The binder covers a mostly helical face of a SnoaL-like domain-containing protein from Enterobacterales, with neighboring loops and strand positions forming the rim of the site. Small and nonpolar side chains lie among polar and charged ones on this surface. All structures and all shifts in binding described here come from computation, and none has been checked by experiment.

The target sequence, which may be one domain of the protein, is: MNENPSIAVVLDALQRVVACSQHQPALIAELFSEDYRQQVDGKALDYAQFMQHMALLKQLTRSMALDIIAVAGQGEAVLTHHQVRVEKRDGGRSLVKVLAHFTVRDGKICACDELTQLLEGEHGDRDLGSRVSA

The starting design, a 74-residue minibinder, is: NLLENYRIERSSFPIDGDLMQYAITVIMGRKKRHFFLYEENGKYYVIFKGKTYEVSKEEFERVLNGEVDEWLRR

Folding the sequences together gives this model.
């Protein structure tokens, strides 16, 4: 296991925030900095939009299961290859592959730039990783 | 002393259990400060500068109404 503390922060966030069925605004505030910026397939979200995105995502899903395929980090940079298996509350299921570049500063995530690919699921699920309104 | 001229943007989002999350964004020129507010198990919470505070219902309502000068001085 890598001993880079930035990797631990990213894995903690993926496992506790993303792969949790409940929206956790306090945990998000603990793990992500207020100047957080996210890019998902070229779409930009700021900190408030990310908080809204997570709230909406947990409304739409019954569960999200994480499979971390690879992780590497150097300094503040952490790169992940992971997949998220989503069980939607309407009964649909999706599998999304994610390649992500996180930046960690002062023990918090301040940036994420990611590319996603829908591997299984409905066509409308292609923006599930960046949706901020129903 | 905090600058007295700032603008407030408000939004709300449904969360589980028919509860709402609220966001108050204070815009001070080019800078923003974010408050998130939620109720859980009969208790009221304000998130500010990465920390979560349990607050009274009265303080929760003040923040929700944009009465945040004391918070901005923290």
């Amino acid at each position: 296991m890598n001993e880079n503390p930035s990797i631990a922060v990213v894995l903690d966030a993926l496992q506790r925030v993303v792969a949790c069925s409940q929206h956790q605004p306090a945990l998000i505030a603990e793990l992500f900095s207020e100047d957080y910026r996210q890019q998902v397939d070229g779409k930009a979200l700021d900190y408030a939009q990310f908080m809204q995105h997570m709230a909406l995502l947990k409304q739409l899903t019954r569960s999200m299961a994480l499979d971390i395929i690879a992780v590497a980090g150097q300094g503040e940079a952490v790169l992940t290859h992971h997949q998220v298996r989503v069980e939607k509350r309407d009964g649909g299921r999706s599998l999304v592959k994610v390649l992500a570049h996180f930046t960690v500063r002062d023990g918090k995530i301040c940036a994420c730039d990611e590319l996603t690919q829908l591997l299984e699921g409905e066509h409308g699920d292609r923006d599930l990783g960046s949706r901020v309104s129903a | 002393n905090l600058l007295e001229n700032y603008r407030i943007e408000r939004s709300s989002f449904p969360i589980d259990g028919d509860l709402m999350q609220y966001a108050i964004t204070v815009i001070m020129g080019r800078k923003k400060r974010h408050f998130f507010l939620y109720e859980e198990n009969g208790k009221y919470y304000v998130i500010f500068k990465g920390k979560t505070y349990e607050v009274s219902k009265e303080e929760f309502e003040r923040v929700l109404n944009g009465e945040v000068d004391e918070w901005l001085r923290r």

The binder meets the target mainly through its strands. Its third strand lies against target E34, Y47, A48 and M51, its first reaches target Q52 and Q59, and other strands cover target H23, P25, A26 and A29. Every swap is made in the binder, and each round is compared with the current lead, the best design up to that point.

Round 1 makes the swap H34Y in the third strand, where the histidine forms a backbone hydrogen bond to target E34 and packs against target E34 and Y47. The result is a predicted gain, and this design becomes the current lead. Tyrosine keeps those contacts and adds target A48. Its longer aromatic side chain probably covers more of the helix surface while leaving the backbone in place.

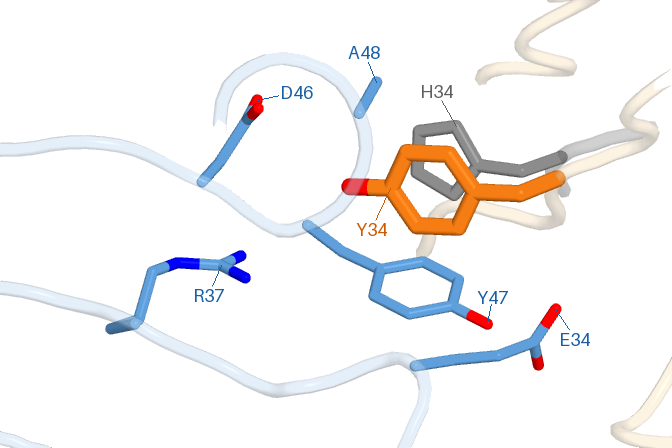
H34Y beside target E34, R37, D46, Y47 and A48, with the old side chain in gray, the new one in orange and target residues in blue. Here and below, any dashes link polar atoms that lie close in one sampled model; the description keeps to bonds found in a majority of the models.

Round 2 tests K43R at a fourth-strand lysine that has no persistent contact with the target. The variant ranks worse and is dropped. Arginine finds no partner either, and the backbone hydrogen bond from binder Y34 to target E34 disappears. The contacts do not reveal how a swap away from the interface would cause this.

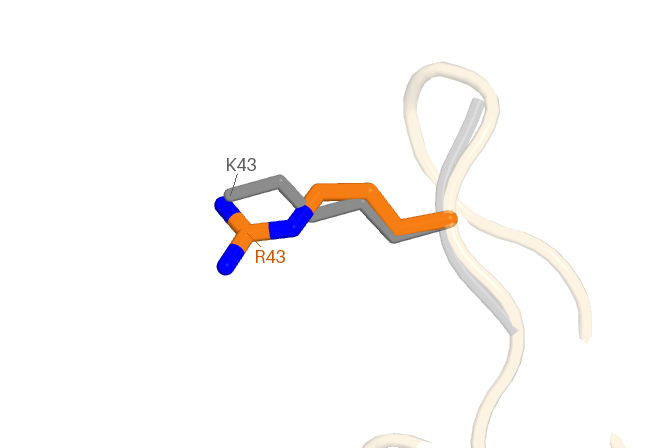
K43R, with no target residue near enough to be drawn.

In round 3, K49M replaces a loop lysine that only grazes target E34. The predicted loss is large. Methionine makes a backbone hydrogen bond to target E34, but binder R33 loses its salt bridge to that glutamate and binder Y34 loses its backbone hydrogen bond. One new bond thus comes at the cost of two established ones. The lysine may help by keeping positive charge near the acidic side chain, or by supporting the local shape of the binder.

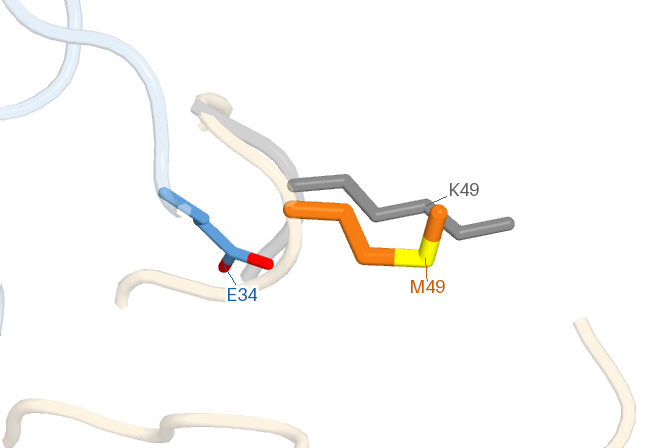
K49M shown with target E34.

Round 4 introduces T52R in the fifth strand, where threonine rests on target A26. This swap is predicted to impair binding. Arginine still packs on A26, and binder I47 now touches that residue too, but no salt bridge forms. A long, flexible, charged side chain probably has little to gain from an alanine that a compact threonine already covers.

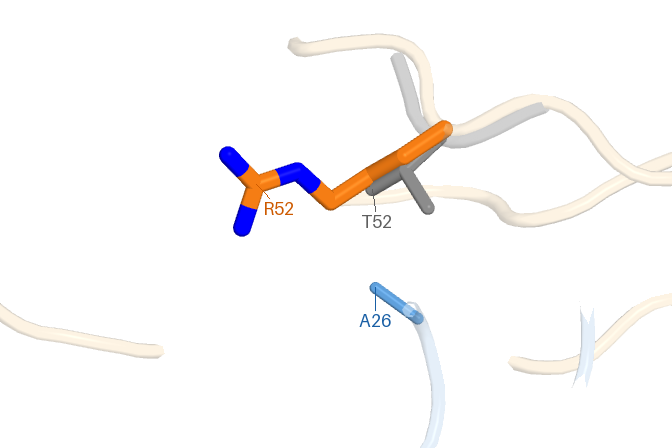
T52R shown with target A26.

Round 5 turns to the first strand with F13L. In the current lead, the phenylalanine lies against target M51, Q52 and A55. The leucine variant is far inferior by the score. It touches target Q52, A55 and L56 but no longer M51, and a new hydrogen bond from binder S11 to target Q52 does not make up the difference. The likely cause is the loss of a broad aromatic face against the methionine, whose sulfur-containing side chain packs well with rings.

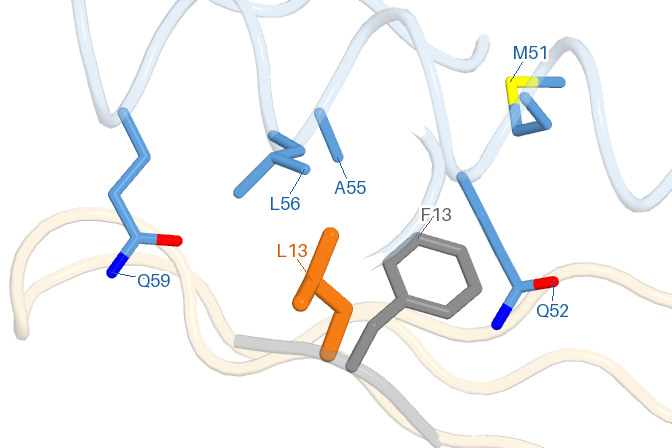
F13L among target M51, Q52, A55, L56 and Q59.

Round 6 applies Y34Q to the tyrosine that bonds through its backbone to target E34 and packs against target E34, Y47 and A48. The design ranks far worse. No reliable bound arrangement emerges, so no new contacts can be assigned. Glutamine has the same backbone groups to offer, which suggests that the missing ring matters for seating this strand on the target.

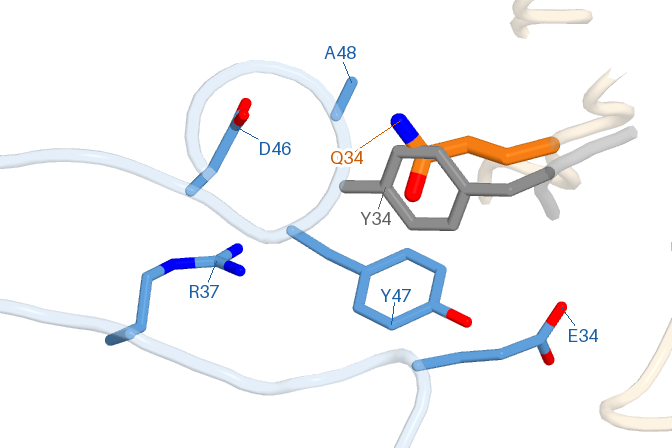
Y34Q with target E34, R37, D46, Y47 and A48.

In round 7, I47V shortens a fourth-strand isoleucine that packs against target P25. A large predicted loss follows, and the binder's placement again becomes uncertain. Valine is just one carbon smaller and is similarly suited to a strand. The isoleucine may provide exactly the reach needed to meet the proline ring, or it may support neighboring binder side chains; the two possibilities cannot be separated here.

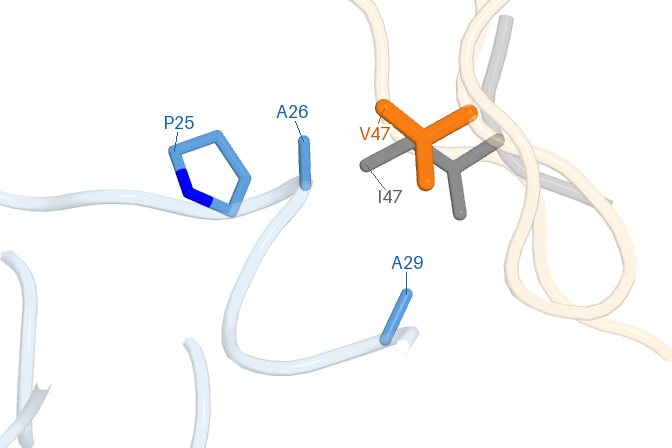
I47V near target P25, A26 and A29.

Round 8 tests Y34F, removing the hydroxyl from the tyrosine that contacts target E34, Y47 and A48. The swap is predicted to impair binding, though less severely than glutamine at this position. Phenylalanine preserves the packing against all three residues, but the backbone hydrogen bond to target E34 is gone. Since that bond does not involve the hydroxyl, any effect is presumably indirect, perhaps through how the ring sits at the polar edge of the site.

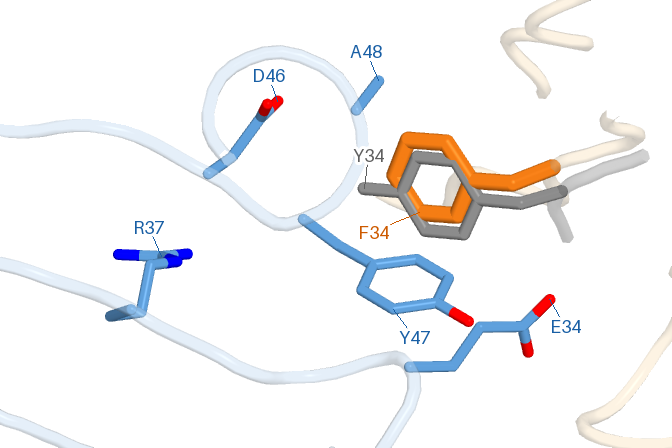
Y34F with target E34, R37, D46, Y47 and A48.

Round 9 makes P14V in the first strand, where proline brushes target Q59. The variant is inferior by the score. Valine touches Q59 just as lightly, while the backbone hydrogen bond between binder Y34 and target E34 is lost. Proline restricts the backbone and may help position the strands, although its own contacts do not account for the result.

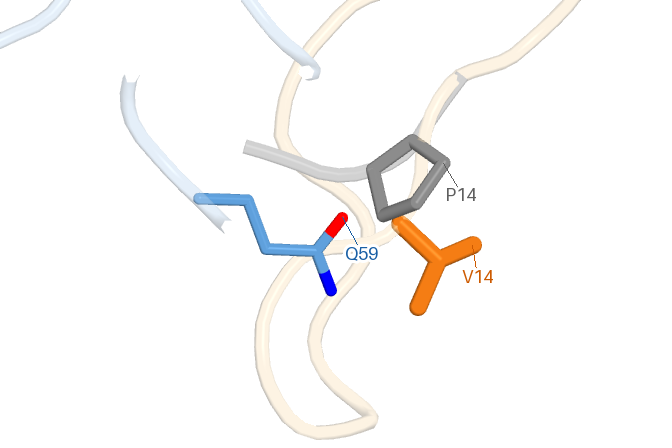
P14V shown with target Q59.

Round 10 combines two swaps, E4K/Q21E. Binder E4 lies in a loop with no lasting target contact, whereas Q21, in the second strand, hydrogen bonds to target H23 and packs against target P25. Together they give a predicted gain, and both enter the current lead. K4 stays clear of the target, and E21 keeps both contacts of the glutamine. A carboxylate could be a stronger partner for the histidine, especially if the latter is partly protonated, but neither swap is tested alone and neither can be given the credit.

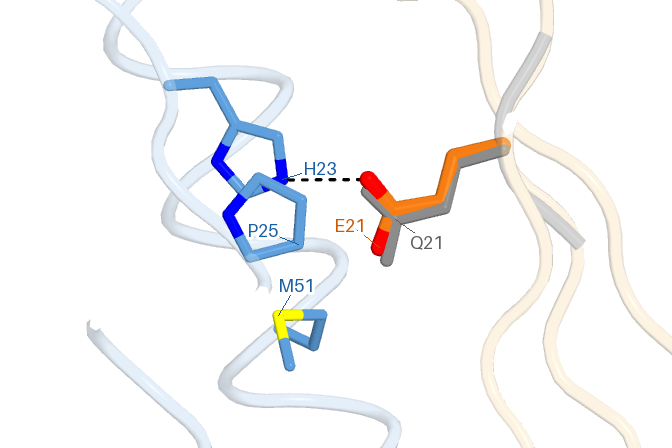
Q21E with target H23, P25 and M51.

Round 11 tests F13W at the phenylalanine that packs against target M51, Q52 and A55. The design ranks far better and takes over as the current lead. Tryptophan packs on M51 and Q52, while the contact with A55 drops away. The benefit therefore seems to come from a closer or broader fit of the larger ring over those two side chains. This agrees with the leucine variant, which gives up both the ring and the M51 contact.

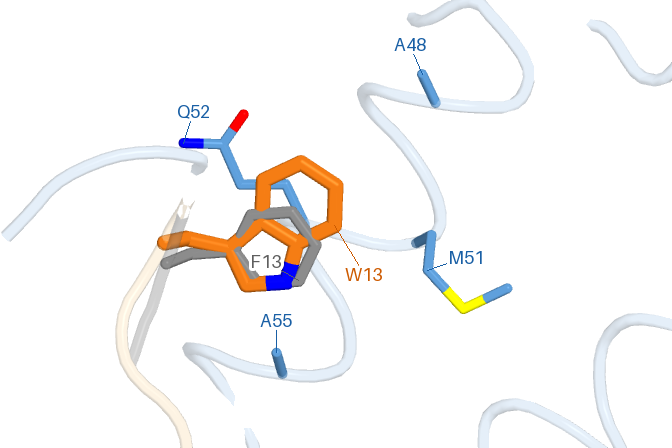
F13W among target A48, M51, Q52 and A55.

In round 12, R33M/I47H replaces both the third-strand arginine that forms a salt bridge with target E34 and the isoleucine resting on target P25. The pair is predicted to impair binding greatly, and no dependable model of the complex results. Methionine cannot maintain the charge pair, and histidine puts a flat, polar ring where a branched hydrocarbon meets the proline. Either change could be responsible, although the valine variant already shows that binder position 47 is sensitive.

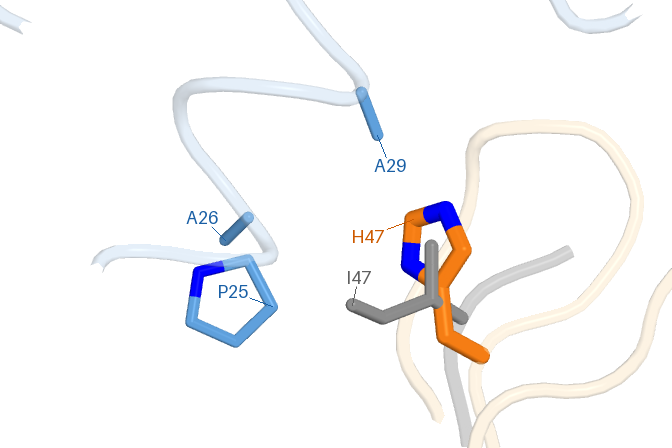
I47H near target P25, A26 and A29.

Round 13 makes W13Q/Y34V, exchanging the tryptophan on target M51 and Q52 and the tyrosine on target E34, Y47 and A48. The outcome is a large predicted loss. Like leucine before it, Q13 contacts target Q52, A55 and L56 and misses M51. V34 retains the backbone hydrogen bond and the packing on target E34 and Y47 but does not reach A48, and binder T52 loses touch with target A26. The individual effects cannot be separated, but the backbone bond evidently does not suffice when both rings are gone.

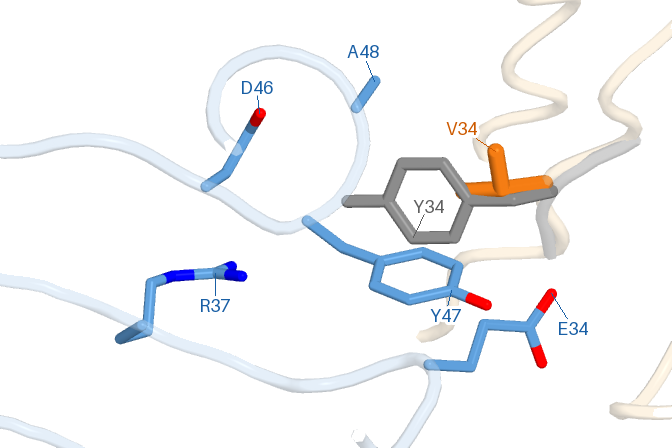
Y34V with target E34, R37, D46, Y47 and A48.

Round 14 applies E21M to the glutamate that hydrogen bonds to target H23 and packs against target P25. This variant ranks far worse. Methionine preserves the packing on the proline but loses the hydrogen bond. Glutamine and glutamate both make that bond, so a polar partner for the histidine appears to be the important feature at this position.

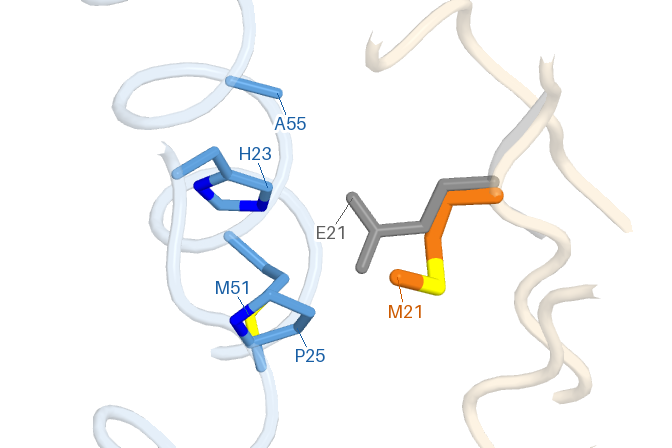
E21M with target H23, P25, M51 and A55.

Round 15 tests D16Q in the first strand. The aspartate forms a salt bridge with target R89 in the starting design, but in the current lead it only skims R89 and target Q59. Predicted binding is essentially unchanged, and the swap is not retained. Glutamine has no stable target contact, while binder P14 gains a backbone hydrogen bond to target Q59. The aspartate may contribute little by this stage, or the new bond may offset its removal.

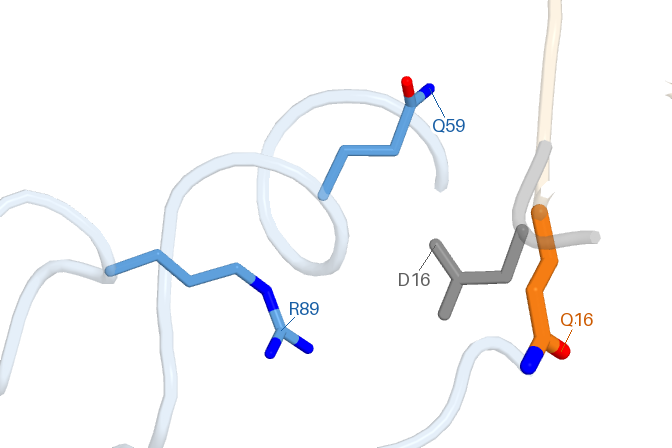
D16Q with target Q59 and R89.

In round 16, T25I replaces a second-strand threonine that lies at the edge of contact with target A48. The variant ranks about level with the current lead, which stays in place. Isoleucine touches A48 only marginally as well, so its additional nonpolar surface probably finds little to cover.

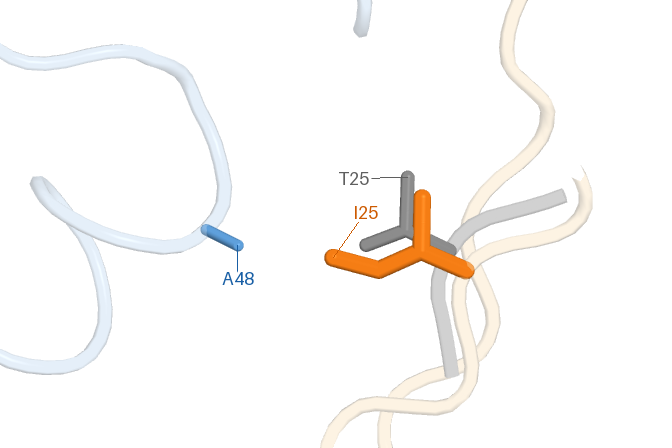
T25I shown with target A48.

The best design overall is the one from round 11, carrying E4K/F13W/Q21E/H34Y. It ranks far better than the starting design, and its interface is predicted with confidence.

Its sequence is: NLLKNYRIERSSWPIDGDLMEYAITVIMGRKKRYFFLYEENGKYYVIFKGKTYEVSKEEFERVLNGEVDEWLRR

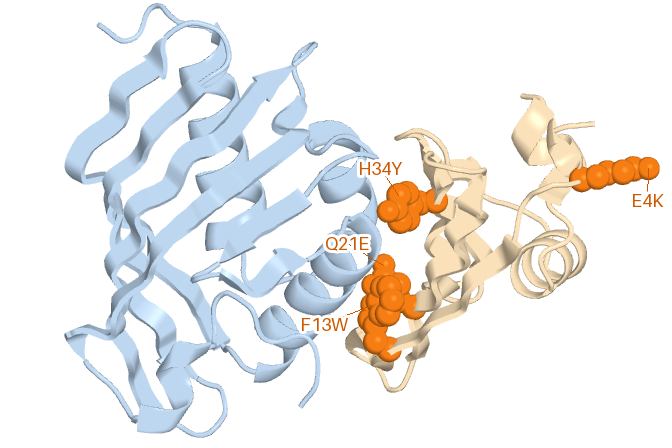
The whole final complex, with the target in pale blue, the binder in pale orange and the side chains that differ from the start as orange spheres.

The predictions favor a binder that lays aromatic side chains along the target helix bearing Y47, A48, M51 and Q52. Among the residues tried, tryptophan is preferred at binder position 13, over target M51 and Q52, and tyrosine at position 34, where it reaches target A48 and bonds through its backbone to target E34. Binder F36 packs on the same helix, though it is never varied. At target P25 and A26, the predictions favor isoleucine at binder position 47 and threonine over arginine at position 52, with the untested binder Y38 also covering the proline.

Around this packing, the modelled interface calls for a hydrogen-bonding partner for target H23 at binder position 21, glutamate in the best design, and retains binder R33 and K49 near target E34. Binder K32, also untested, pairs with target D46 but lies close to the like charge of target R37. Binder positions 16 and 25 tolerate the swaps tried without a predicted benefit. The predictions argue against removing the rings at positions 13 and 34, trimming I47, or putting methionine at 21 or 49. They also favor keeping binder P14 and K43, which have little or no target contact, yet whose replacement coincides with loss of the backbone hydrogen bond to target E34.